# Designing a minibinder for a Nocardia nuclear transport factor 2 family protein

The target is a nuclear transport factor 2 family protein from Nocardia.

Target sequence: MTTPQILDAVHELSQAKARYCLAVDAKDWDAFSELLTPDIRLDVSDGNAGVPVIVGRDSAVAMIRASLTGAKTSHQVHTPLIDVDGDVARVVWAMQDRILWDNGATLTGYGHYHERWIREHGAWKLASLTLTRLITELSRPTDRPET

Starting binder sequence: DDIEEYMKQFIEDFLEVLIEFLQKKLKKIEEEAKKNGLSEEQIRKLLEKVAREAARILKFFLAMYRMLFGPPDEEQ

This is the structural model for those sequences.
């Protein structure tokens, strides 16, 4: 690839990830789904054996939508490390997420998204994402001390 | 208190999402069977795959439910 083609791909990937985060935070599941390959793999377990790897676009939408029901969210990503080779890209984002559920539970996490993107028909689609958390803060109403 | 009502609503919202997922997958199988003339065995295998996907969705939900509503000693 030429240098201008690489820079264009970096910009396009950054825009695609911004749309991903915007769609999740807006609960626009149709827009979210369109950013994914049909065979996407999402691993948000962070090594927790009780949390399965999500396989498949329809499964990814169902699981993410269900987990964020009744929640306000902010998903933020920061300056990425991007390696583009033709129609395949490997991307690492520093990320923060914050989730506030209606029951008063909160989760704030800091870590990285390790991603693979594939360009299909002129558009970048997410093919895999692995979340690794460096810092996780979970607070629940049931964690309040008894008086 | 309000926690019990939130737990019920969380389960009900999950069930709605799971039903929508199943309806979508079953519609896709019906369309594929019409288009390609699938045998009963091929349809059964597709249905078994959907069942495995639904089981993964349920396991994910149970992990989320335990995280949000489980005892403090068992969080995470």
């Amino acid at each position: 690839m030429t240098t201008p083609q690489i820079l264009d791909a970096v910009h396009e990937l950054s825009q695609a990830k911004a749309r991903y985060c915007l769609a999740v935070d807006a609960k626009d599941w149709d827009a979210f789904s369109e950013l994914l390959t049909p065979d996407i793999r999402l691993d948000v377990s962070d090594g927790n054996a009780g949390v399965p790897v999500i396989v498949g676009r329809d499964s990814a939408v169902a699981m993410i939508r269900a987990s964020l029901t009744g929640a306000k969210t902010s998903h933020q990503v920061h300056t990425p490390l991007i390696d583009v080779d033709g129609d395949v890209a490997r991307v690492v984002w520093a990320m923060q997420d914050r989730i506030l559920w209606d029951n008063g539970a909160t989760l704030t996490g800091y870590g990285h998204y390790h991603e693979r993107w594939i360009r299909e028909h002129g558009a970048w689609k997410l093919a895999s994402l692995t979340l690794t958390r460096l810092i996780t803060e979970l607070s629940r109403p049931t964690d309040r001390p008894e008086t | 208190d309000d926690i019990e009502e939130y737990m019920k609503q969380f389960i009900e919202d999950f069930l709605e999402v799971l039903i929508e997922f199943l309806q979508k997958k079953l519609k896709k199988i019906e369309e594929e069977a019409k288009k390609n003339g699938l045998s009963e065995e091929q349809i059964r295998k597709l249905l078994e795959k959907v069942a495995r996907e639904a089981a993964r969705i349920l396991k994910f939900f149970l992990a989320m439910y335990r995280m949000l509503f489980g005892p403090p000693d068992e969080e995470q």

All structures and binding changes here are computed by a model rather than measured.

## Candidate 1: E20L, K25F, F60Y

Should the combination of E20L, K25F and F60Y be avoided?

Prediction: Yes, modelled binding drops far below the starting design, which remains the baseline. Originally, binder Glu20 and Lys25 form salt bridges with target Arg65 and Asp58, respectively, while Phe60 rests in a hydrophobic target patch of Val44, Val51, Pro52, Ile54 and Met63. The candidate cannot be placed reliably. Lost charge pairs or a poorly accommodated hydroxyl could be responsible.

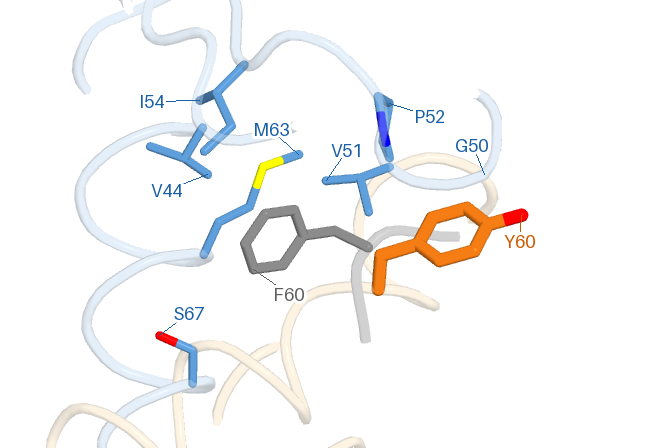
F60Y overlaid on the earlier pose, with the old side chain gray, the new one orange and target residues, including Val51, Pro52 and Met63, blue. Here and below, any dashes link polar atoms that lie close in one sampled model; a bond that most other predictions lack is treated as absent in the text.

## Candidate 2: I57N

Does I57N make the binder stick better to the target?

Prediction: No, it makes predicted binding much worse. Ile57, on the binder's second helix, lies against target Met63, and with asparagine no dependable bound arrangement emerges. A polar amide is probably a poor partner for that greasy side chain.

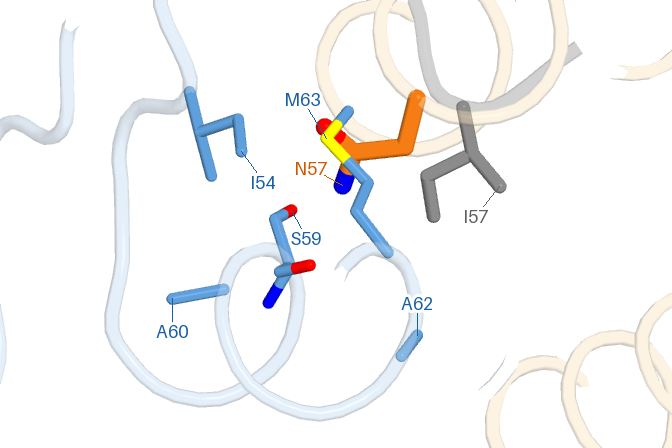
I57N overlaid on the earlier pose, near target Ile54, Ser59 and Met63.

## Candidate 3: E75H

True or false: the E75H candidate would outperform the baseline in binding the target.

Prediction: False, the two are expected to roughly tie, so the baseline stays. Glu75, in the binder's tail, pairs with target Arg140 but also sits near the negative target Asp143. Histidine makes no lasting contact, so losing both an attraction and a repulsion may even out.

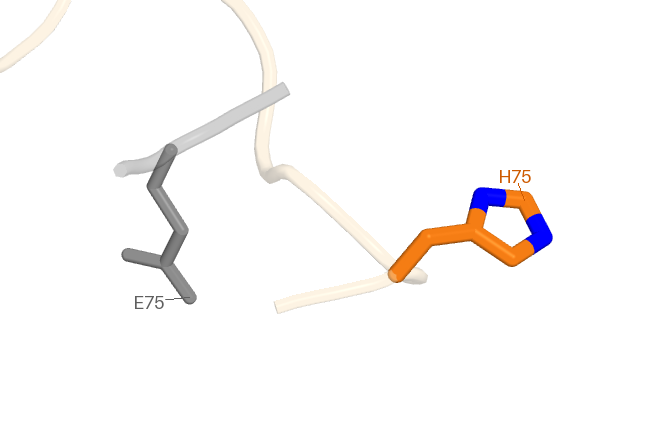
E75H with the old binder overlaid on the new pose and no target residue near enough to draw.

## Candidate 4: F60E, L68P

Would F60E with L68P be considered an affinity-maturing change?

Prediction: No, the pair severely erodes predicted affinity. In the baseline, binder Phe60 occupies the hydrophobic patch and Leu68 touches target Trp101; the candidate's placement is uncertain. Burying a charge is costly and proline can disrupt a helix, so either substitution could do the damage.

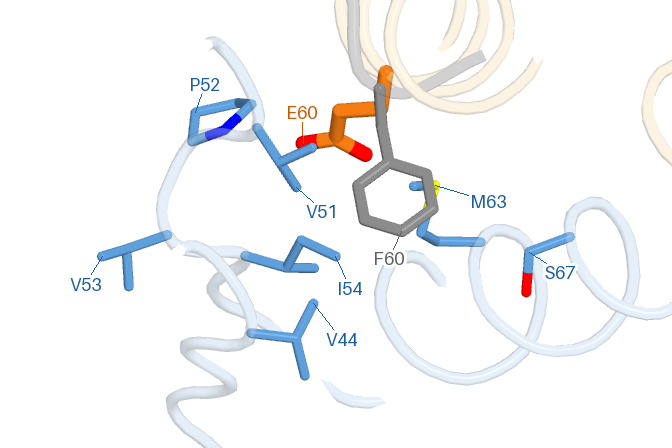
F60E among target Val44, Val51, Pro52, Ile54 and Met63.

## Candidate 5: D13W

Is D13W bad news for binding?

Prediction: Yes, computed binding suffers badly. Asp13, on the binder's first helix, rests against target Thr69. With tryptophan the model finds no convincing complex, perhaps because the large ring does not fit there.

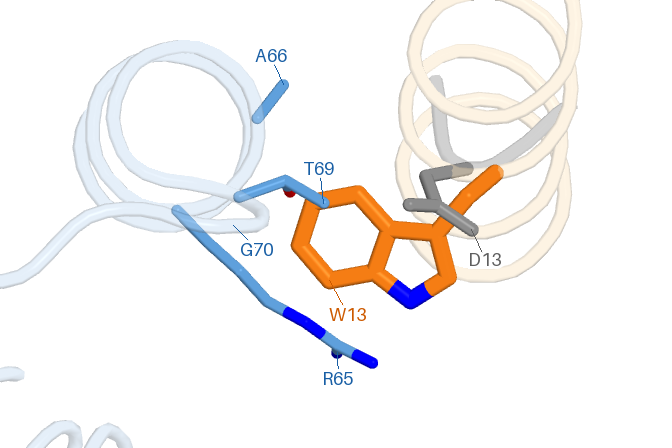
D13W overlaid on the earlier pose, beside target Arg65, Ala66 and Thr69.

## Candidate 6: E20D, F60M

Should pairing E20D with F60M be avoided?

Prediction: Yes, predicted binding drops. Binder Asp20 preserves the salt bridge to target Arg65. Binder Met60 still meets target Val51, Pro52 and Met63 but no longer reaches Val44 or Ile54. A flexible chain may fill this patch less well than a ring, though the shorter acid could also contribute.

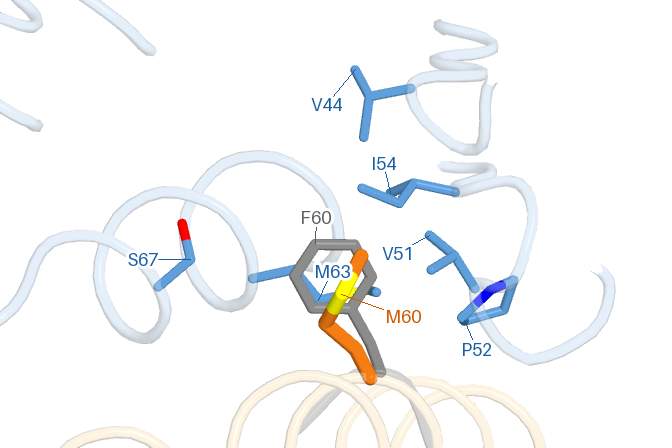
F60M with target Val44, Val51, Pro52, Ile54 and Met63.

## Candidate 7: F10Y, E75A

True or false: a candidate carrying F10Y and E75A would bind better than the baseline.

Prediction: False, they come out about level in the model, and neither substitution is kept. Binder Phe10 only grazes target Trp101, and tyrosine adds equally faint contact with target Ala66, Ser67 and Thr69. Binder Ala75 gives up the salt bridge to target Arg140, again suggesting that this pairing is dispensable.

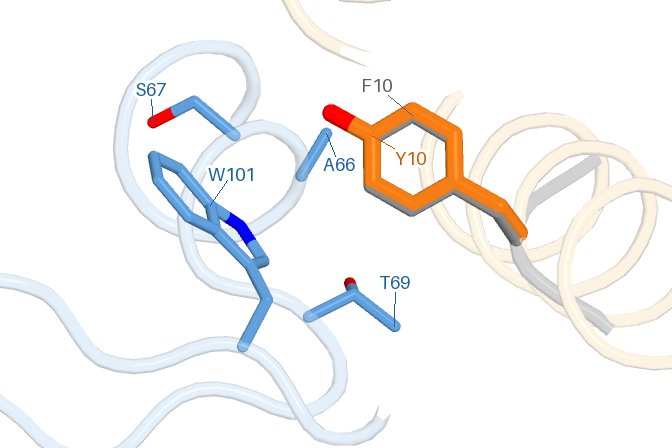
F10Y near target Ala66, Ser67, Thr69 and Trp101.

## Candidate 8: R56E, K59V, A63M

Would R56E, K59V and A63M together count as affinity maturation?

Prediction: No, they erode computed affinity. On the second helix, Glu56 settles against target Pro52, which arginine only brushes, while positions 59 and 63 keep their contacts with target Pro52 and Val51. However, binder Ile57 loses target Met63 and binder Phe60 loses target Ile54. Those same losses accompany the neutral E75H, so the contacts do not readily explain the decline.

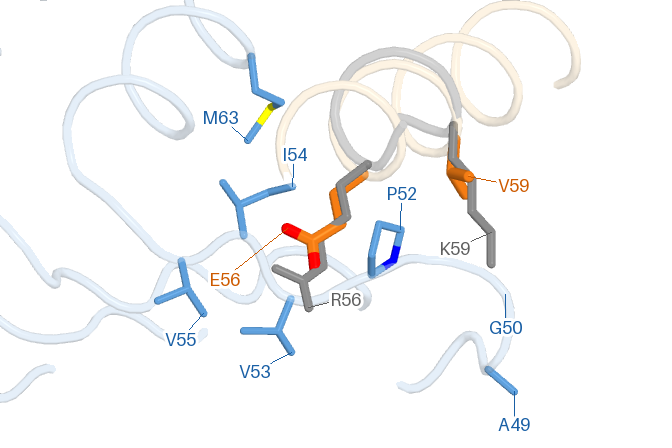
R56E and K59V beside target Gly50, Pro52, Val53 and Ile54.

## Candidate 9: Y6K

Is Y6K bad news for binding?

Prediction: No, good news: predicted binding rises, and this becomes the baseline. Lysine, like tyrosine, reaches from the first helix to target Asn103. Elsewhere, binder Phe69 gains contact with target Pro141, while binder Phe60 loses target Ile54. The positive charge may suit nearby target Asp102, although no salt bridge appears.

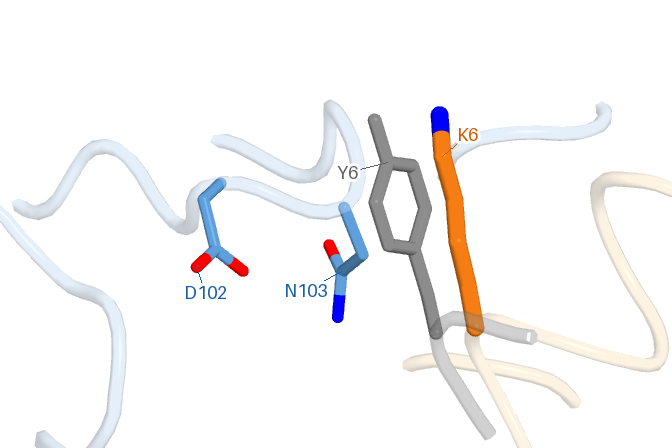
Y6K beside target Asp102 and Asn103.

## Candidate 10: F60L

Should F60L be avoided?

Prediction: Yes, modelled binding drops steeply. Binder Phe60 spans target Val44, Val51, Pro52 and Met63, whereas leucine retains only Met63. New contacts from binder Phe14 and Arg56 do not compensate. This single substitution suggests that hydrophobicity is insufficient here and that a flat ring matters.

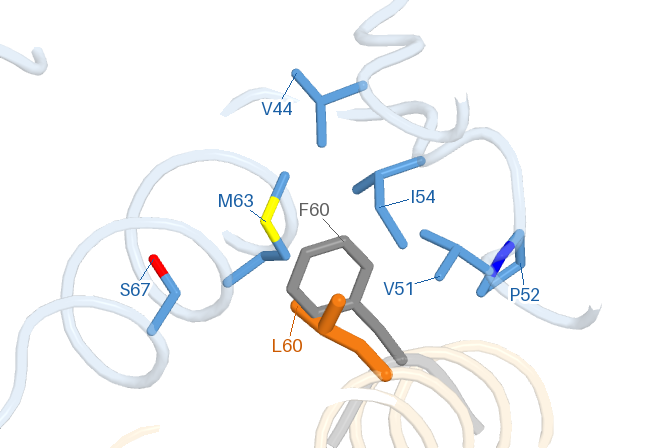
F60L among target Val44, Val51, Pro52 and Met63.

## Candidate 11: R56K

In your view, does R56K help the binder stick to the target?

Prediction: No, expected binding stays roughly where it is, and the baseline holds. Lysine keeps the positive charge and lies against target Pro52, which arginine merely skims. Binder Ile3 and Phe14 gain contacts, but binder Lys6 now sits near the positive target Arg144, possibly offsetting them.

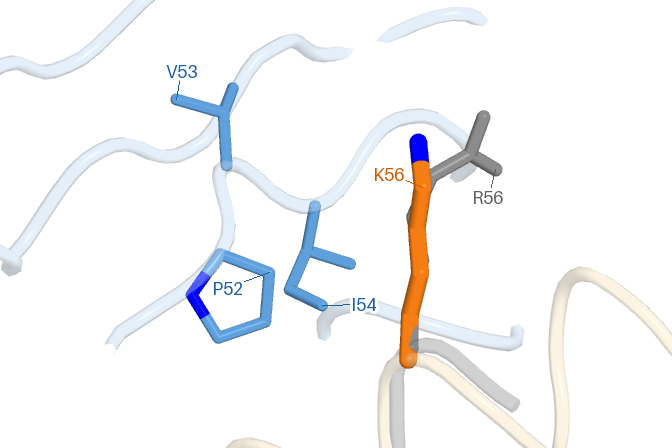
R56K near target Pro52, Val53 and Ile54.

## Candidate 12: F21M

True or false: F21M would outperform the baseline.

Prediction: False, it is expected to underperform. Phe21, on the binder's first helix, covers Asp58, Ser59 and Ala62 of a target helix, while methionine touches only Ala62. The broad ring seems to be worth more than the hydrogen bond that appears between binder Glu53 and target Ser59.

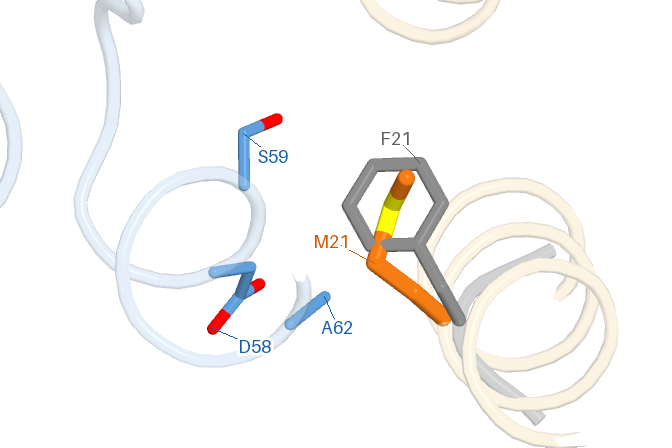
F21M against target Asp58, Ser59 and Ala62.

## Candidate 13: I19G, F60H

Would I19G with F60H be considered an affinity-maturing change?

Prediction: Yes, predicted affinity improves, and both enter the baseline. Binder position 19 has no stable target contact before or after. Binder His60 keeps target Val51, Pro52 and Met63 and trades Val44 for Ile54. Binder Phe14 and Arg56 also gain contact with target Ala66 and Pro52, respectively. Histidine's compact, flat ring plausibly suits the patch, though it is not tested alone.

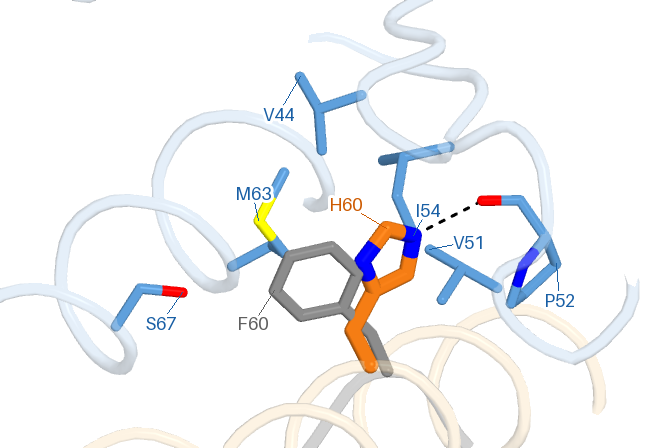
F60H among target Val44, Val51, Pro52, Ile54 and Met63.

## Candidate 14: K6R, G19I, R56D

Are K6R, G19I and R56D bad news for binding?

Prediction: No, the computed effect is about neutral, and none is carried forward. Binder Arg6 keeps target Asn103 and adds a hydrogen bond to the backbone of target Asp102. Binder position 56 still touches target Pro52 despite its reversed charge. Restoring Ile19 at no net cost hints that His60 drives the previous gain, although effects could cancel here.

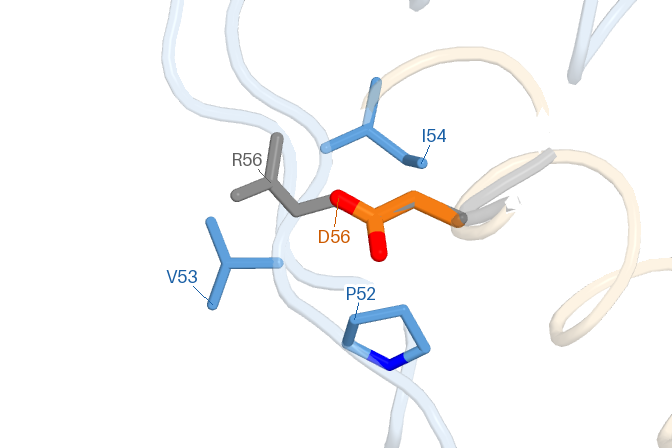
R56D beside target Pro52, Val53 and Ile54.

## Candidate 15: D13L, K25R, A63G

Should the set of D13L, K25R and A63G be avoided?

Prediction: Yes, modelled binding drops. The binder sits differently, with position 13 leaving target Thr69 for target Ala62, Arg65 and Ala66. Binder Arg25 loses the salt bridge to target Asp58, and Gly63 loses alanine's light touch on target Val51. Glycine may also loosen the second helix, but the causes cannot be separated.

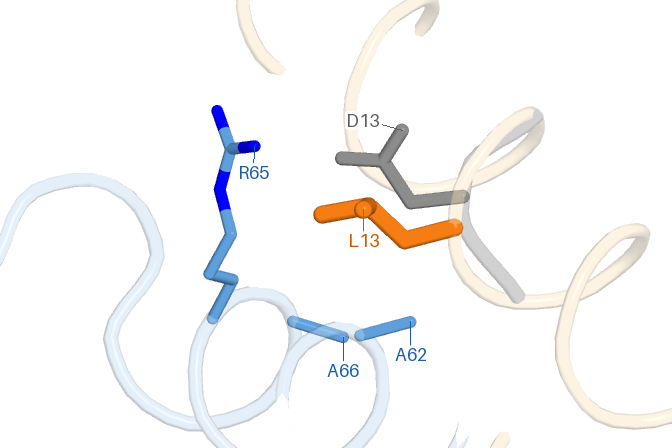
D13L with the old binder overlaid on the new pose, near target Ala62, Arg65 and Ala66.

## Candidate 16: F10Y, D13K, L68A

Do F10Y, D13K and L68A make the binder stick better?

Prediction: No, they make predicted binding worse. Binder Tyr10 forms hydrogen bonds with target Trp101 and the Ser67 backbone, and Lys13 stays on target Thr69. Binder Ala68 retains target Trp101 and adds a backbone hydrogen bond to target Asn103. Yet binder Val17 loses target Ala62, and binder Phe21 and Ile57 lose target Ser59. The lost packing may outweigh the new hydrogen bonds.

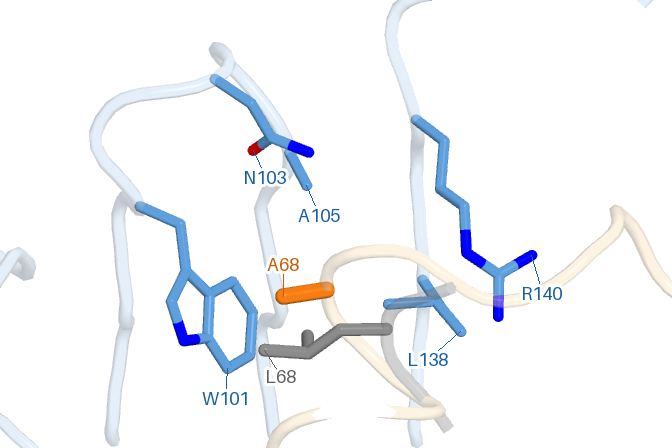
L68A near target Trp101, Asn103 and Ala105.

## Candidate 17: K25Q, R56A, K59L

True or false: combining K25Q, R56A and K59L would outperform the baseline.

Prediction: True, it is expected to bind better, and it becomes the baseline. Binder Gln25 replaces the salt bridge to target Asp58 with a hydrogen bond and close packing. Binder Ala56 and Leu59 stay against target Pro52, although His60 loses it. Nonpolar side chains may suit that proline better than long charged ones, but no substitution earns the credit alone.

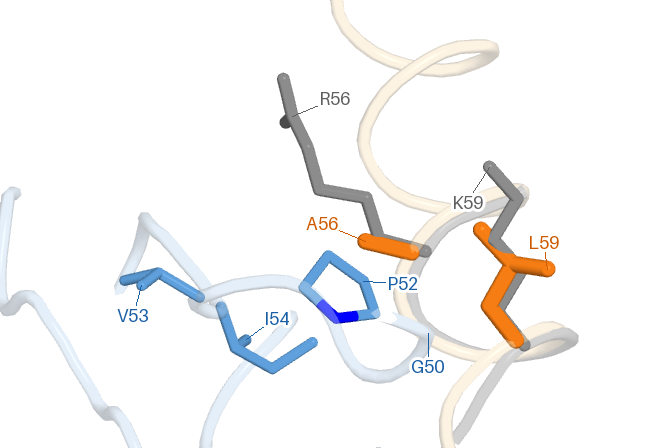
R56A and K59L around target Gly50, Pro52, Val53 and Ile54.

## Candidate 18: M64L

Would M64L be considered an affinity-maturing change?

Prediction: No, it sharply erodes computed affinity. Met64, on the binder's second helix, lies against target Ser67, and the leucine candidate has no trustworthy placement. Branched leucine may not fit where slender, flexible methionine does.

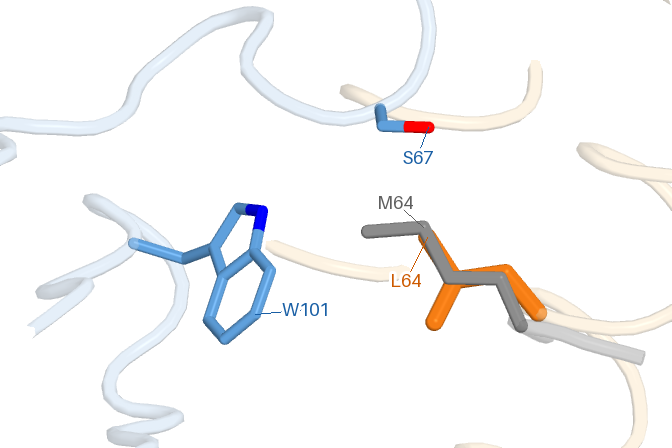
M64L overlaid on the earlier pose, near target Ser67 and Trp101.

## What this target wants from a binder

Candidate 17 is the best design overall and is predicted to bind far better than the start, with a confidently modelled interface. It carries Y6K, I19G, K25Q, R56A, K59L and F60H.

Final binder sequence: DDIEEKMKQFIEDFLEVLGEFLQKQLKKIEEEAKKNGLSEEQIRKLLEKVAREAAAILLHFLAMYRMLFGPPDEEQ

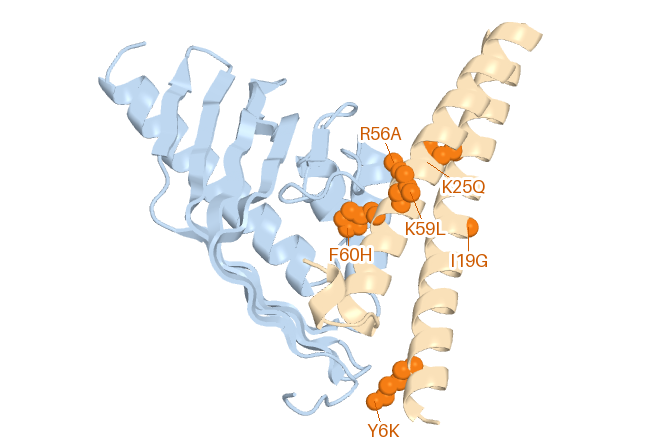
The final complex, with the target pale blue, the binder pale orange and side chains that differ from the start as orange spheres.

On the binder's second helix, the predictions favor histidine or phenylalanine at 60, hydrophobic isoleucine at 57 and methionine at 64. Alanine at 56 and leucine at 59, beside target Pro52, do well together with glutamine at 25, though position 56 tolerates varied chemistry.

On the first helix, they favor lysine over tyrosine at 6, the small aspartate at 13 and phenylalanine's broad ring at 21. The best model also pairs binder Glu20 with target Arg65, and binder Lys24 and Lys28 with target Asp58, although these pairings are not tested in isolation. Position 75 in the tail appears forgiving.

The clearest substitutions to avoid are D13W, I57N, F60L and M64L, followed by F21M, since each lowers predicted binding on its own. Tyrosine, glutamate and methionine at 60 are suspect but appear only in combinations. Overall, the predictions favor side chains whose shape fits the site, and extra hydrophobicity or hydrogen bonds do not reliably help.